# Mutating an antibody Fv against a Nocardioides ribonuclease

The target is a ribonuclease from Nocardioides, or possibly one domain of it: MDHDGDTITLFGDDPSPSAVGSVATDETSDGVETGDIDPESGLPWVLQDELPVEAQATLALIDQGGPFPYPGKDGSTFGNFEGLLPDHPRGYYAEYTVITPGSSDRGARRIIAGDGGEYYWTEDHYESFARIARAAGTQQ

The starting Fv, with its heavy chain (HC) and light chain (LC) each numbered sequentially: VH: QVQLVQSGAEVKKPGASVKVSCKAFGYTIAKYNTHWVRQAPGQGLEWVGWIRRADGKTNYAQKFQGRVTMTRDTSISTAYMELSRLRSDDTAVYYCARGPLGKDALDIWGQGTMVTVSS VL: DIQMTQSPSSVSASVGDRVTIACRASESIEDDLNWYQQRPGKAPQLLIYAADDLQSGVPSRFSGSGSGTDFTLTINSLQPEDFATYYCQQVYSDLSTFGGGTKLEIK

In silico complex, binder last:
Amino acid sequence: MDHDGDTITLFGDDPSPSAVGSVATDETSDGVETGDIDPESGLPWVLQDELPVEAQATLALIDQGGPFPYPGKDGSTFGNFEGLLPDHPRGYYAEYTVITPGSSDRGARRIIAGDGGEYYWTEDHYESFARIARAAGTQQ
Amino acid sequence: QVQLVQSGAEVKKPGASVKVSCKAFGYTIAKYNTHWVRQAPGQGLEWVGWIRRADGKTNYAQKFQGRVTMTRDTSISTAYMELSRLRSDDTAVYYCARGPLGKDALDIWGQGTMVTVSS
Amino acid sequence: DIQMTQSPSSVSASVGDRVTIACRASESIEDDLNWYQQRPGKAPQLLIYAADDLQSGVPSRFSGSGSGTDFTLTINSLQPEDFATYYCQQVYSDLSTFGGGTKLEIK
């Protein structure tokens, strides 16, 4: 009868540092490239630096708390009624307009921010999304 | 150019079931939420339920729980609503409707299917 | 379920009039309210979503307002094609509900 005599040795003892915590906030985006699939959401990644400059500007406004170009709409609840983003209770997601140059209305571009610090990009008015890989350490 | 076309009128006896079809033209049913709404003769609109685009999750109004099933066949761009154990007060026009992207509203409606339940 | 109450149930008006139709929710629905027009024998058509956003192709004489529990549909300068029944719908809950309707008739 076999038993695994080649037992893997396990040690519970490690004095070591449980968490040398930095407050690094988005480890899920380390080393990803645009087009890689985020296993958490099932959506493709897009690098922040590859977004249109208007989207990068909107991310900065979100970090600052505004002012937003459409204050009656920007920051409002995004319901995720279509289920394209991970399921969360109502109020978890907020949506923000990304200016489309030359458009007289809000256009089709949006950033969706989740309470967990994740961000999603759509340029086709919610038809599809990508997860934004924010540059680590750009926010000190 | 975008439209929803429903199956024809049905006459049923109490206790029977009915299955109404709703075929999408000009768009793919799998890309939008699909809702069902009914209207009894001379009455207002009553929401029956919906099927969600991403995963086909369904939600039904409480009064239809246990009697309604909403499905879809994405290969033929068709949604279905089946209502069982029919009663005379289920006599109504049944509409399918599309929810537009990013909104929970009903922007495209089918022509309606009259279901008559009589003994 | 969230109850939606429309008032009045019917209203008579003349071409050129301004008409307002009210919709009240039994609890706050934020701005998750839609308005529909239904002409006799026809399927409903979306007019307004998110309380005050005009659907594409809808004339600017239609407008919506309100948030929370109290909402209003306003039709400025009524046209002959505006005589129809109007419904509000809440989409705040996963279990959506419609108001009872307001029939707009020619005086």

Every structure and every verdict on binding here comes from computation, not from experiment.

## Step 1: LC Val91→Ile

What does a slightly longer side chain do at this CDR-L3 position?

Prediction: LC Val91→Ile is predicted to be tolerated, with no real gain. Valine only grazes target Phe81, and isoleucine does no more despite its extra carbon. The starting design remains the template, the best design so far.

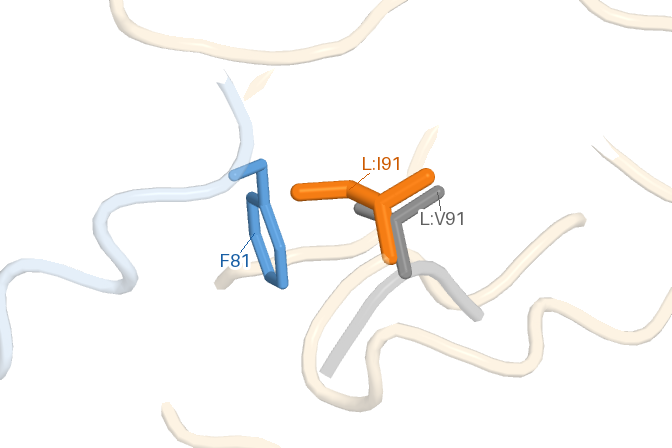
LC Val91→Ile beside target Phe81, with the old binder laid onto the new pose, the old side chain gray, the new one orange and the target blue. Dashes in these pictures mark polar contacts in a single prediction; the description keeps to bonds found in a majority of the models.

## Step 2: LC Asp32→Phe

How does the design fare when an aromatic ring replaces an acid in CDR-L1?

Prediction: LC Asp32→Phe is computed to be highly favorable, and the variant becomes the template. Aspartate forms a salt bridge with target Arg90, whereas phenylalanine lies against target Thr77, Gly79 and Phe81. Elsewhere, LC Asp94 takes up a salt bridge with Arg90, HC Trp50 loses its packing against Phe81, and HC Arg53 loses its salt bridge with target Glu82. Covering this target loop with a nonpolar ring probably outweighs the losses, especially as Arg90 still has an acidic partner.

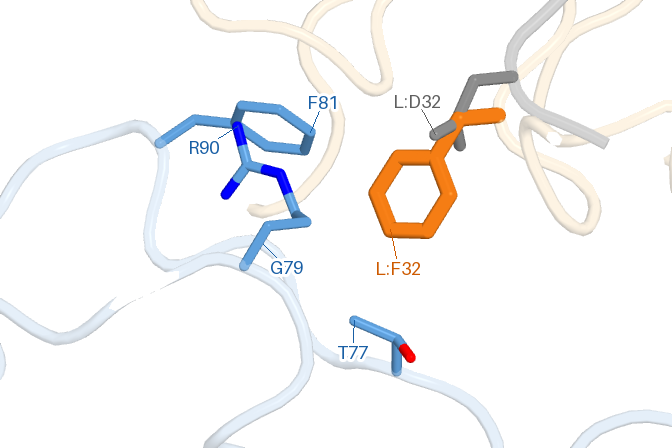
LC Asp32→Phe with target Thr77, Gly79, Phe81 and Arg90.

## Step 3: HC Arg52→His

What follows when histidine replaces this CDR-H2 arginine?

Prediction: HC Arg52→His is predicted to be severely damaging, so the template keeps arginine. Arginine rests against target Glu82 and Gly83 and pairs with target Asp87. Histidine, shorter and mostly uncharged, instead hydrogen-bonds to the backbone of target Phe81.

The neighbors shift too. HC Lys31 and Arg53 lose their bonds to target Glu127, HC Ala54 loses its backbone hydrogen bond to Glu82, and HC Asp104 ends up near the like charge of Glu82. New hydrogen bonds from HC Arg53 and Lys103 to the target backbone apparently cannot compensate.

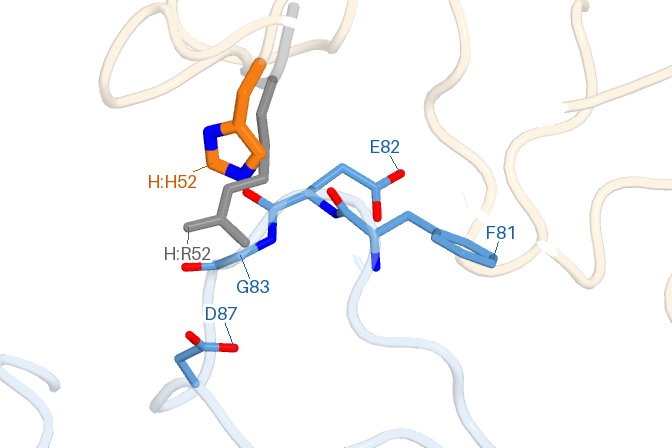
HC Arg52→His with target Phe81, Glu82, Gly83 and Asp87.

## Step 4: HC Trp50→Tyr

Does it matter which aromatic residue sits here in CDR-H2?

Prediction: HC Trp50→Tyr is computed to be neutral, and the template stands. Tryptophan now only brushes target Phe81, as does tyrosine, so the smaller ring seems to have little packing to lose.

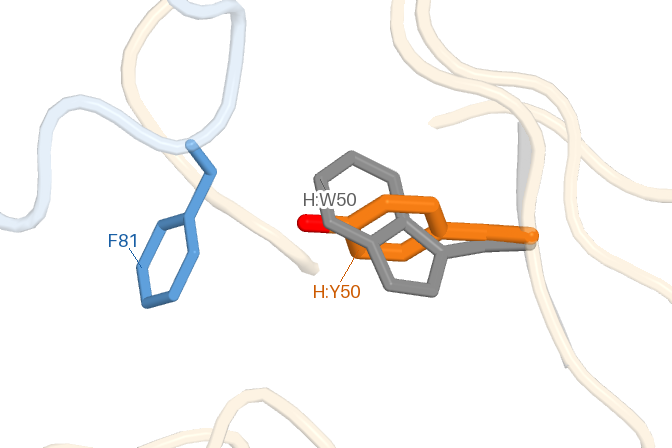
HC Trp50→Tyr beside target Phe81.

## Step 5: HC Arg52→Leu

What happens with a nonpolar side chain at HC position 52?

Prediction: The HC Arg52→Leu variant is expected to be a much weaker binder and is set aside. It cannot be placed reliably on the target, so its contacts are unknown. Leucine cannot reproduce the salt bridge to target Asp87, and together with the histidine result this suggests that the position needs arginine's reach and charge.

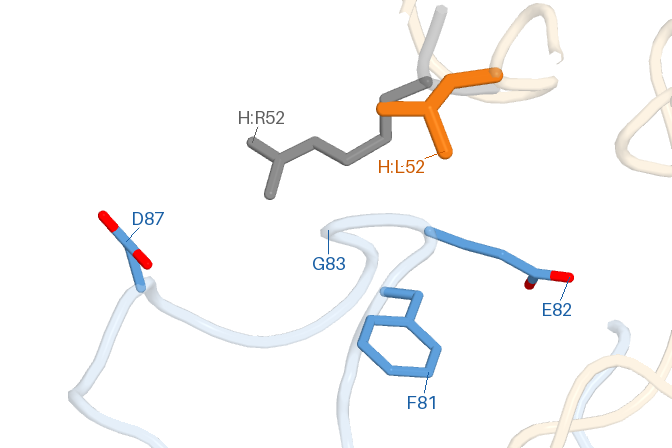
HC Arg52→Leu with target Phe81, Glu82, Gly83 and Asp87.

## Step 6: HC Gly56→Ala

What is the effect of adding a methyl group to this CDR-H2 glycine?

Prediction: HC Gly56→Ala is predicted to be advantageous and joins the template. Neither residue is in steady contact with the target, so contacts do not explain the gain. Alanine may restrain the loop that carries HC Arg52, Arg53 and Ala54.

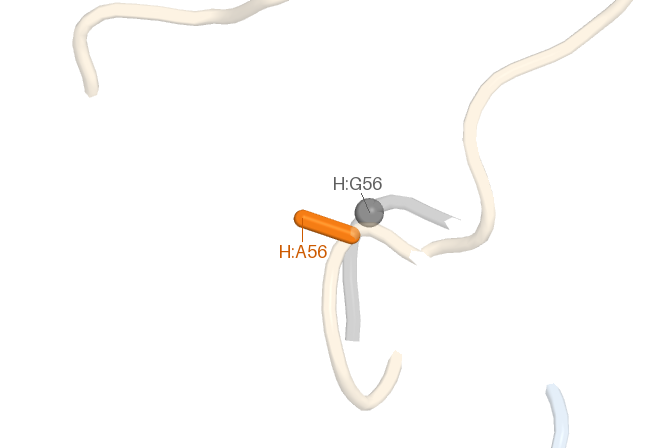
HC Gly56→Ala, with no target residue near enough to draw.

## Step 7: HC Gly102→Leu

How does CDR-H3 respond to a bulky side chain in place of glycine?

Prediction: HC Gly102→Leu is computed to be strongly unfavorable, and glycine stays. The glycine backbone hydrogen-bonds to target Glu82. Leucine gives up that bond and settles against target Phe78 and Tyr126, while HC Lys57 gains a salt bridge to target Asp87. The added bulk probably displaces the backbone from Glu82, at a cost the new contacts do not repay.

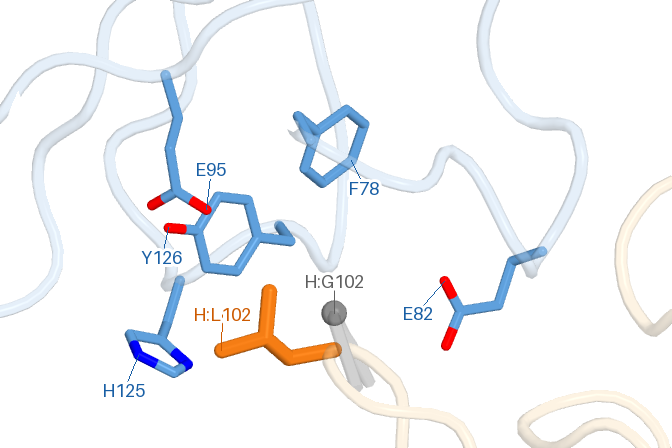
HC Gly102→Leu with target Phe78, Glu82, Glu95, His125 and Tyr126.

## Step 8: HC Trp50→Tyr

How does this mutation fare now that the template carries HC Ala56?

Prediction: HC Trp50→Tyr is again predicted to be tolerated, and is not adopted. Either ring still makes only glancing contact with target Phe81.

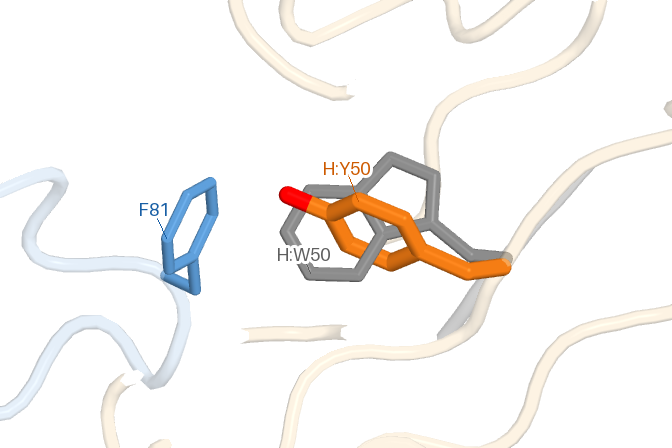
HC Trp50→Tyr next to target Phe81.

## Step 9: HC Pro100→Leu

What comes of exchanging this CDR-H3 proline for leucine?

Prediction: The HC Pro100→Leu variant is expected to be a stronger binder and becomes the template. Both residues merely skim target Glu82, so the benefit looks indirect. HC Lys103 gains packing against target Tyr126, although HC Asp104 comes close to the like charge of Glu82. Removing proline's backbone constraint may let the loop fit the target better.

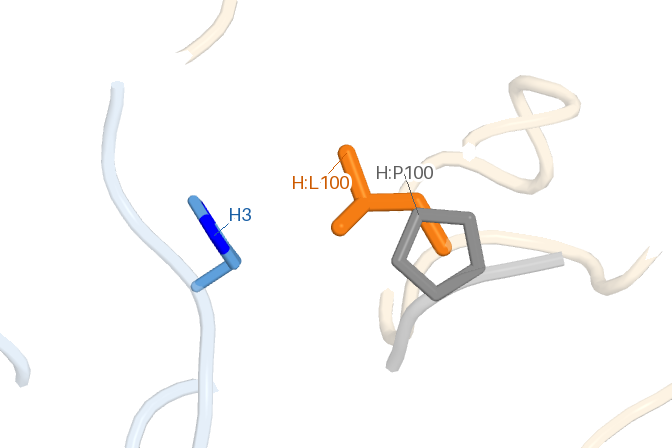
HC Pro100→Leu with target His3, the old binder laid onto the new pose.

## Step 10: LC Asp52→Gly

What happens when this CDR-L2 aspartate loses its side chain?

Prediction: LC Asp52→Gly is computed to make little difference, leaving the template unchanged. Aspartate forms a salt bridge with target Lys73, while glycine has no lasting target contact. LC Asp53 also pairs with Lys73, which may make the lost bridge dispensable.

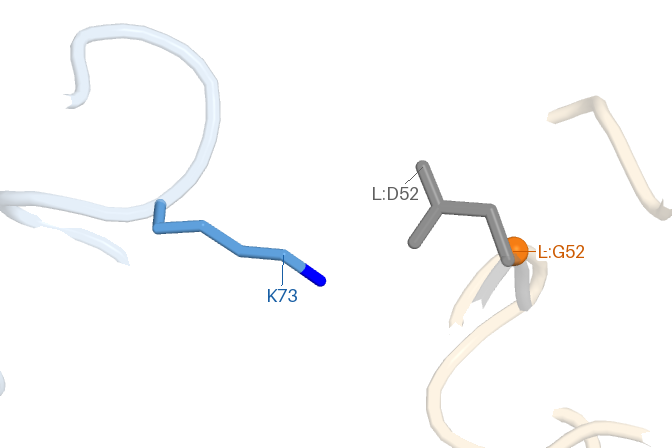
LC Asp52→Gly beside target Lys73.

## Step 11: LC Asp94→Trp

How does a large aromatic compare with an acid at this CDR-L3 position?

Prediction: LC Asp94→Trp is predicted to be tolerated but is not carried forward. The salt bridge to target Arg90 gives way to packing against target Phe81 and Arg90. The two kinds of contact appear to be worth about the same here.

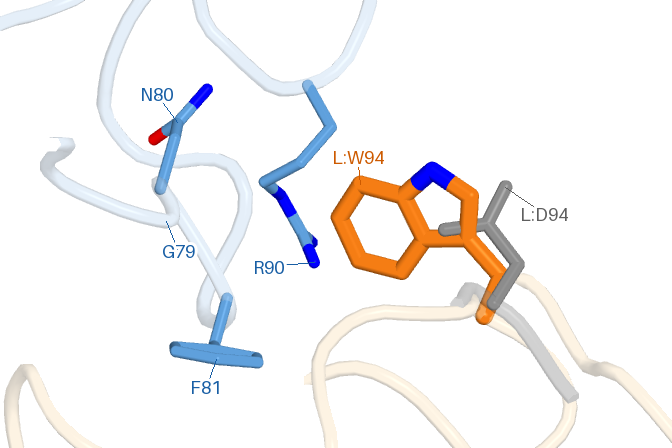
LC Asp94→Trp with target Gly79, Asn80, Phe81 and Arg90.

## Step 12: HC Leu101→Gly

What does removing this CDR-H3 side chain do?

Prediction: HC Leu101→Gly is predicted to be very damaging, and the template retains leucine. Leucine lies against target Glu82 and Glu127, whereas glycine hardly reaches Glu82. HC Gly102 also loses its backbone hydrogen bond to Glu82, and HC Lys103 its packing against target Tyr126.

HC Arg53 regains its salt bridge with Glu82 and HC Asp104 no longer crowds that charge, but these changes do not rescue the variant. Leucine probably both supplies packing and holds its neighbors in place.

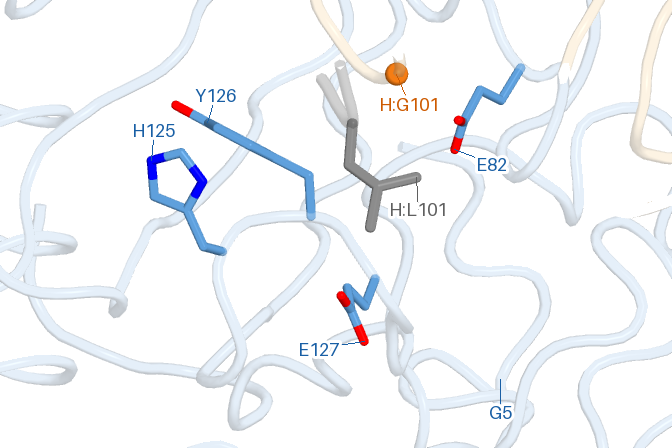
HC Leu101→Gly with target Gly5, Glu82, His125, Tyr126 and Glu127.

## Step 13: LC Val91→Pro

What is the result of putting proline into CDR-L3?

Prediction: LC Val91→Pro is computed to be neutral, so valine stays. In the current template valine sits against target Phe81, and the nonpolar proline ring does likewise. The salt bridge between LC Asp94 and target Arg90 disappears at no evident cost.

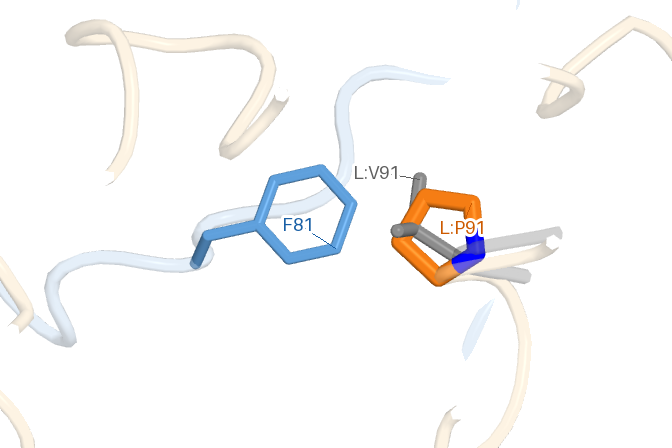
LC Val91→Pro beside target Phe81.

## Step 14: LC Asp31→Thr

Does the charge at this CDR-L1 position matter?

Prediction: The LC Asp31→Thr variant is expected to bind about as well as the template, which is kept. Aspartate lightly touches target Lys73 and Ser76, and threonine makes no consistent contact. The position seems too peripheral for its charge to count for much.

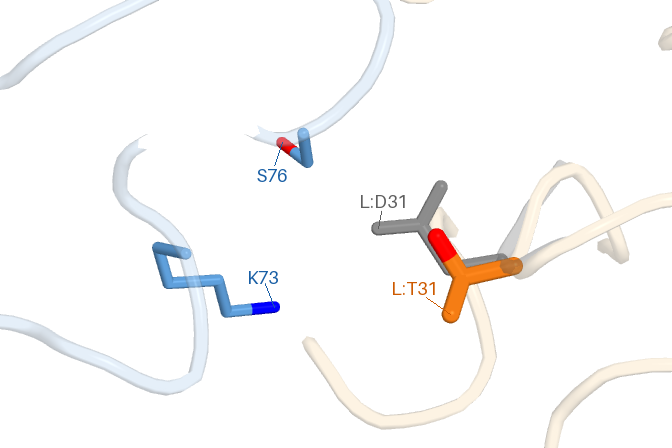
LC Asp31→Thr with target Lys73 and Ser76.

## Step 15: LC Tyr92→Met

What changes when a flexible chain replaces this CDR-L3 ring?

Prediction: LC Tyr92→Met is predicted to be tolerated, without displacing the template. Both residues lean on target Arg90 and hydrogen-bond to it through their backbone. Neither interaction appears to require an aromatic ring.

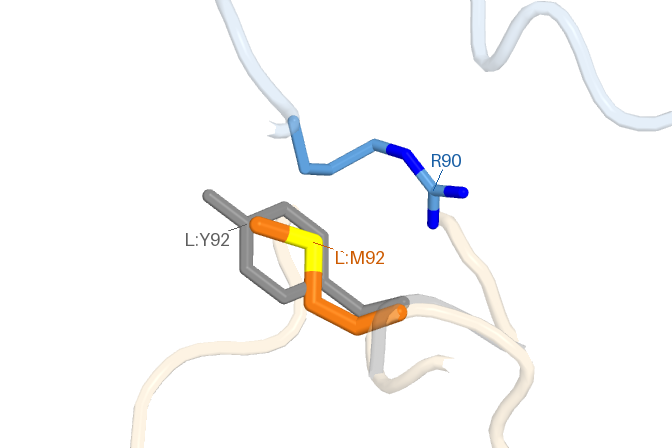
LC Tyr92→Met beside target Arg90.

## Step 16: LC Leu54→Phe

What does a larger hydrophobic residue do in CDR-L2?

Prediction: LC Leu54→Phe is computed to be neutral and is not kept. Neither side chain steadily engages the target, so the ring presumably has nothing to add to the interface.

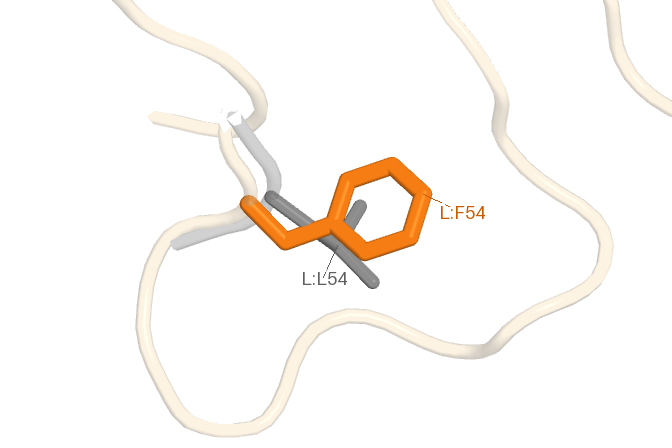
LC Leu54→Phe, with no target residue near enough to draw.

## The final design

The best design combines LC Asp32→Phe, HC Gly56→Ala and HC Pro100→Leu. It is expected to be a much stronger binder than the start, and its interface is modelled with confidence.

Its sequence: VH: QVQLVQSGAEVKKPGASVKVSCKAFGYTIAKYNTHWVRQAPGQGLEWVGWIRRADAKTNYAQKFQGRVTMTRDTSISTAYMELSRLRSDDTAVYYCARGLLGKDALDIWGQGTMVTVSS VL: DIQMTQSPSSVSASVGDRVTIACRASESIEDFLNWYQQRPGKAPQLLIYAADDLQSGVPSRFSGSGSGTDFTLTINSLQPEDFATYYCQQVYSDLSTFGGGTKLEIK

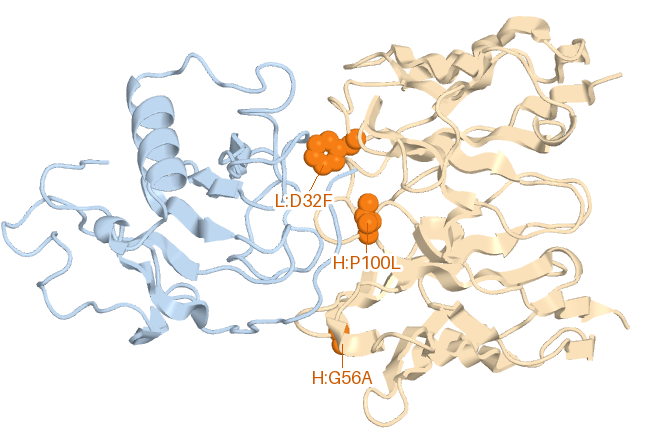
The whole final complex, with the target pale blue, the binder pale orange and the side chains that differ from the start as orange spheres.

## What this target wants from a binder

The predictions favor a binder that surrounds the target loop containing Phe81 and Glu82. On the light-chain side, they prefer an aromatic ring to an acid at LC position 32, where phenylalanine finally covers target Thr77, Gly79, Phe81 and Arg90.

On the heavy-chain side, they favor long, positive HC Arg52 to reach target Asp87, bulky HC Leu101 against target Glu82 and Glu127, and tiny HC Gly102, whose backbone bonds to Glu82. HC Asn33, Arg53 and Ala54 also contact Glu82, and HC Lys103 engages target Glu95 and Tyr126, though no mutation tests these positions. HC Ala56 and Leu100 are preferred despite little or no direct contact, perhaps because they shape their loops.

The predictions are indifferent to the mutations tried at HC position 50 and LC positions 31, 52, 54, 91, 92 and 94, even where a salt bridge is lost. They argue against shortening and neutralizing HC Arg52, stripping the side chain from HC Leu101, or adding bulk at HC Gly102.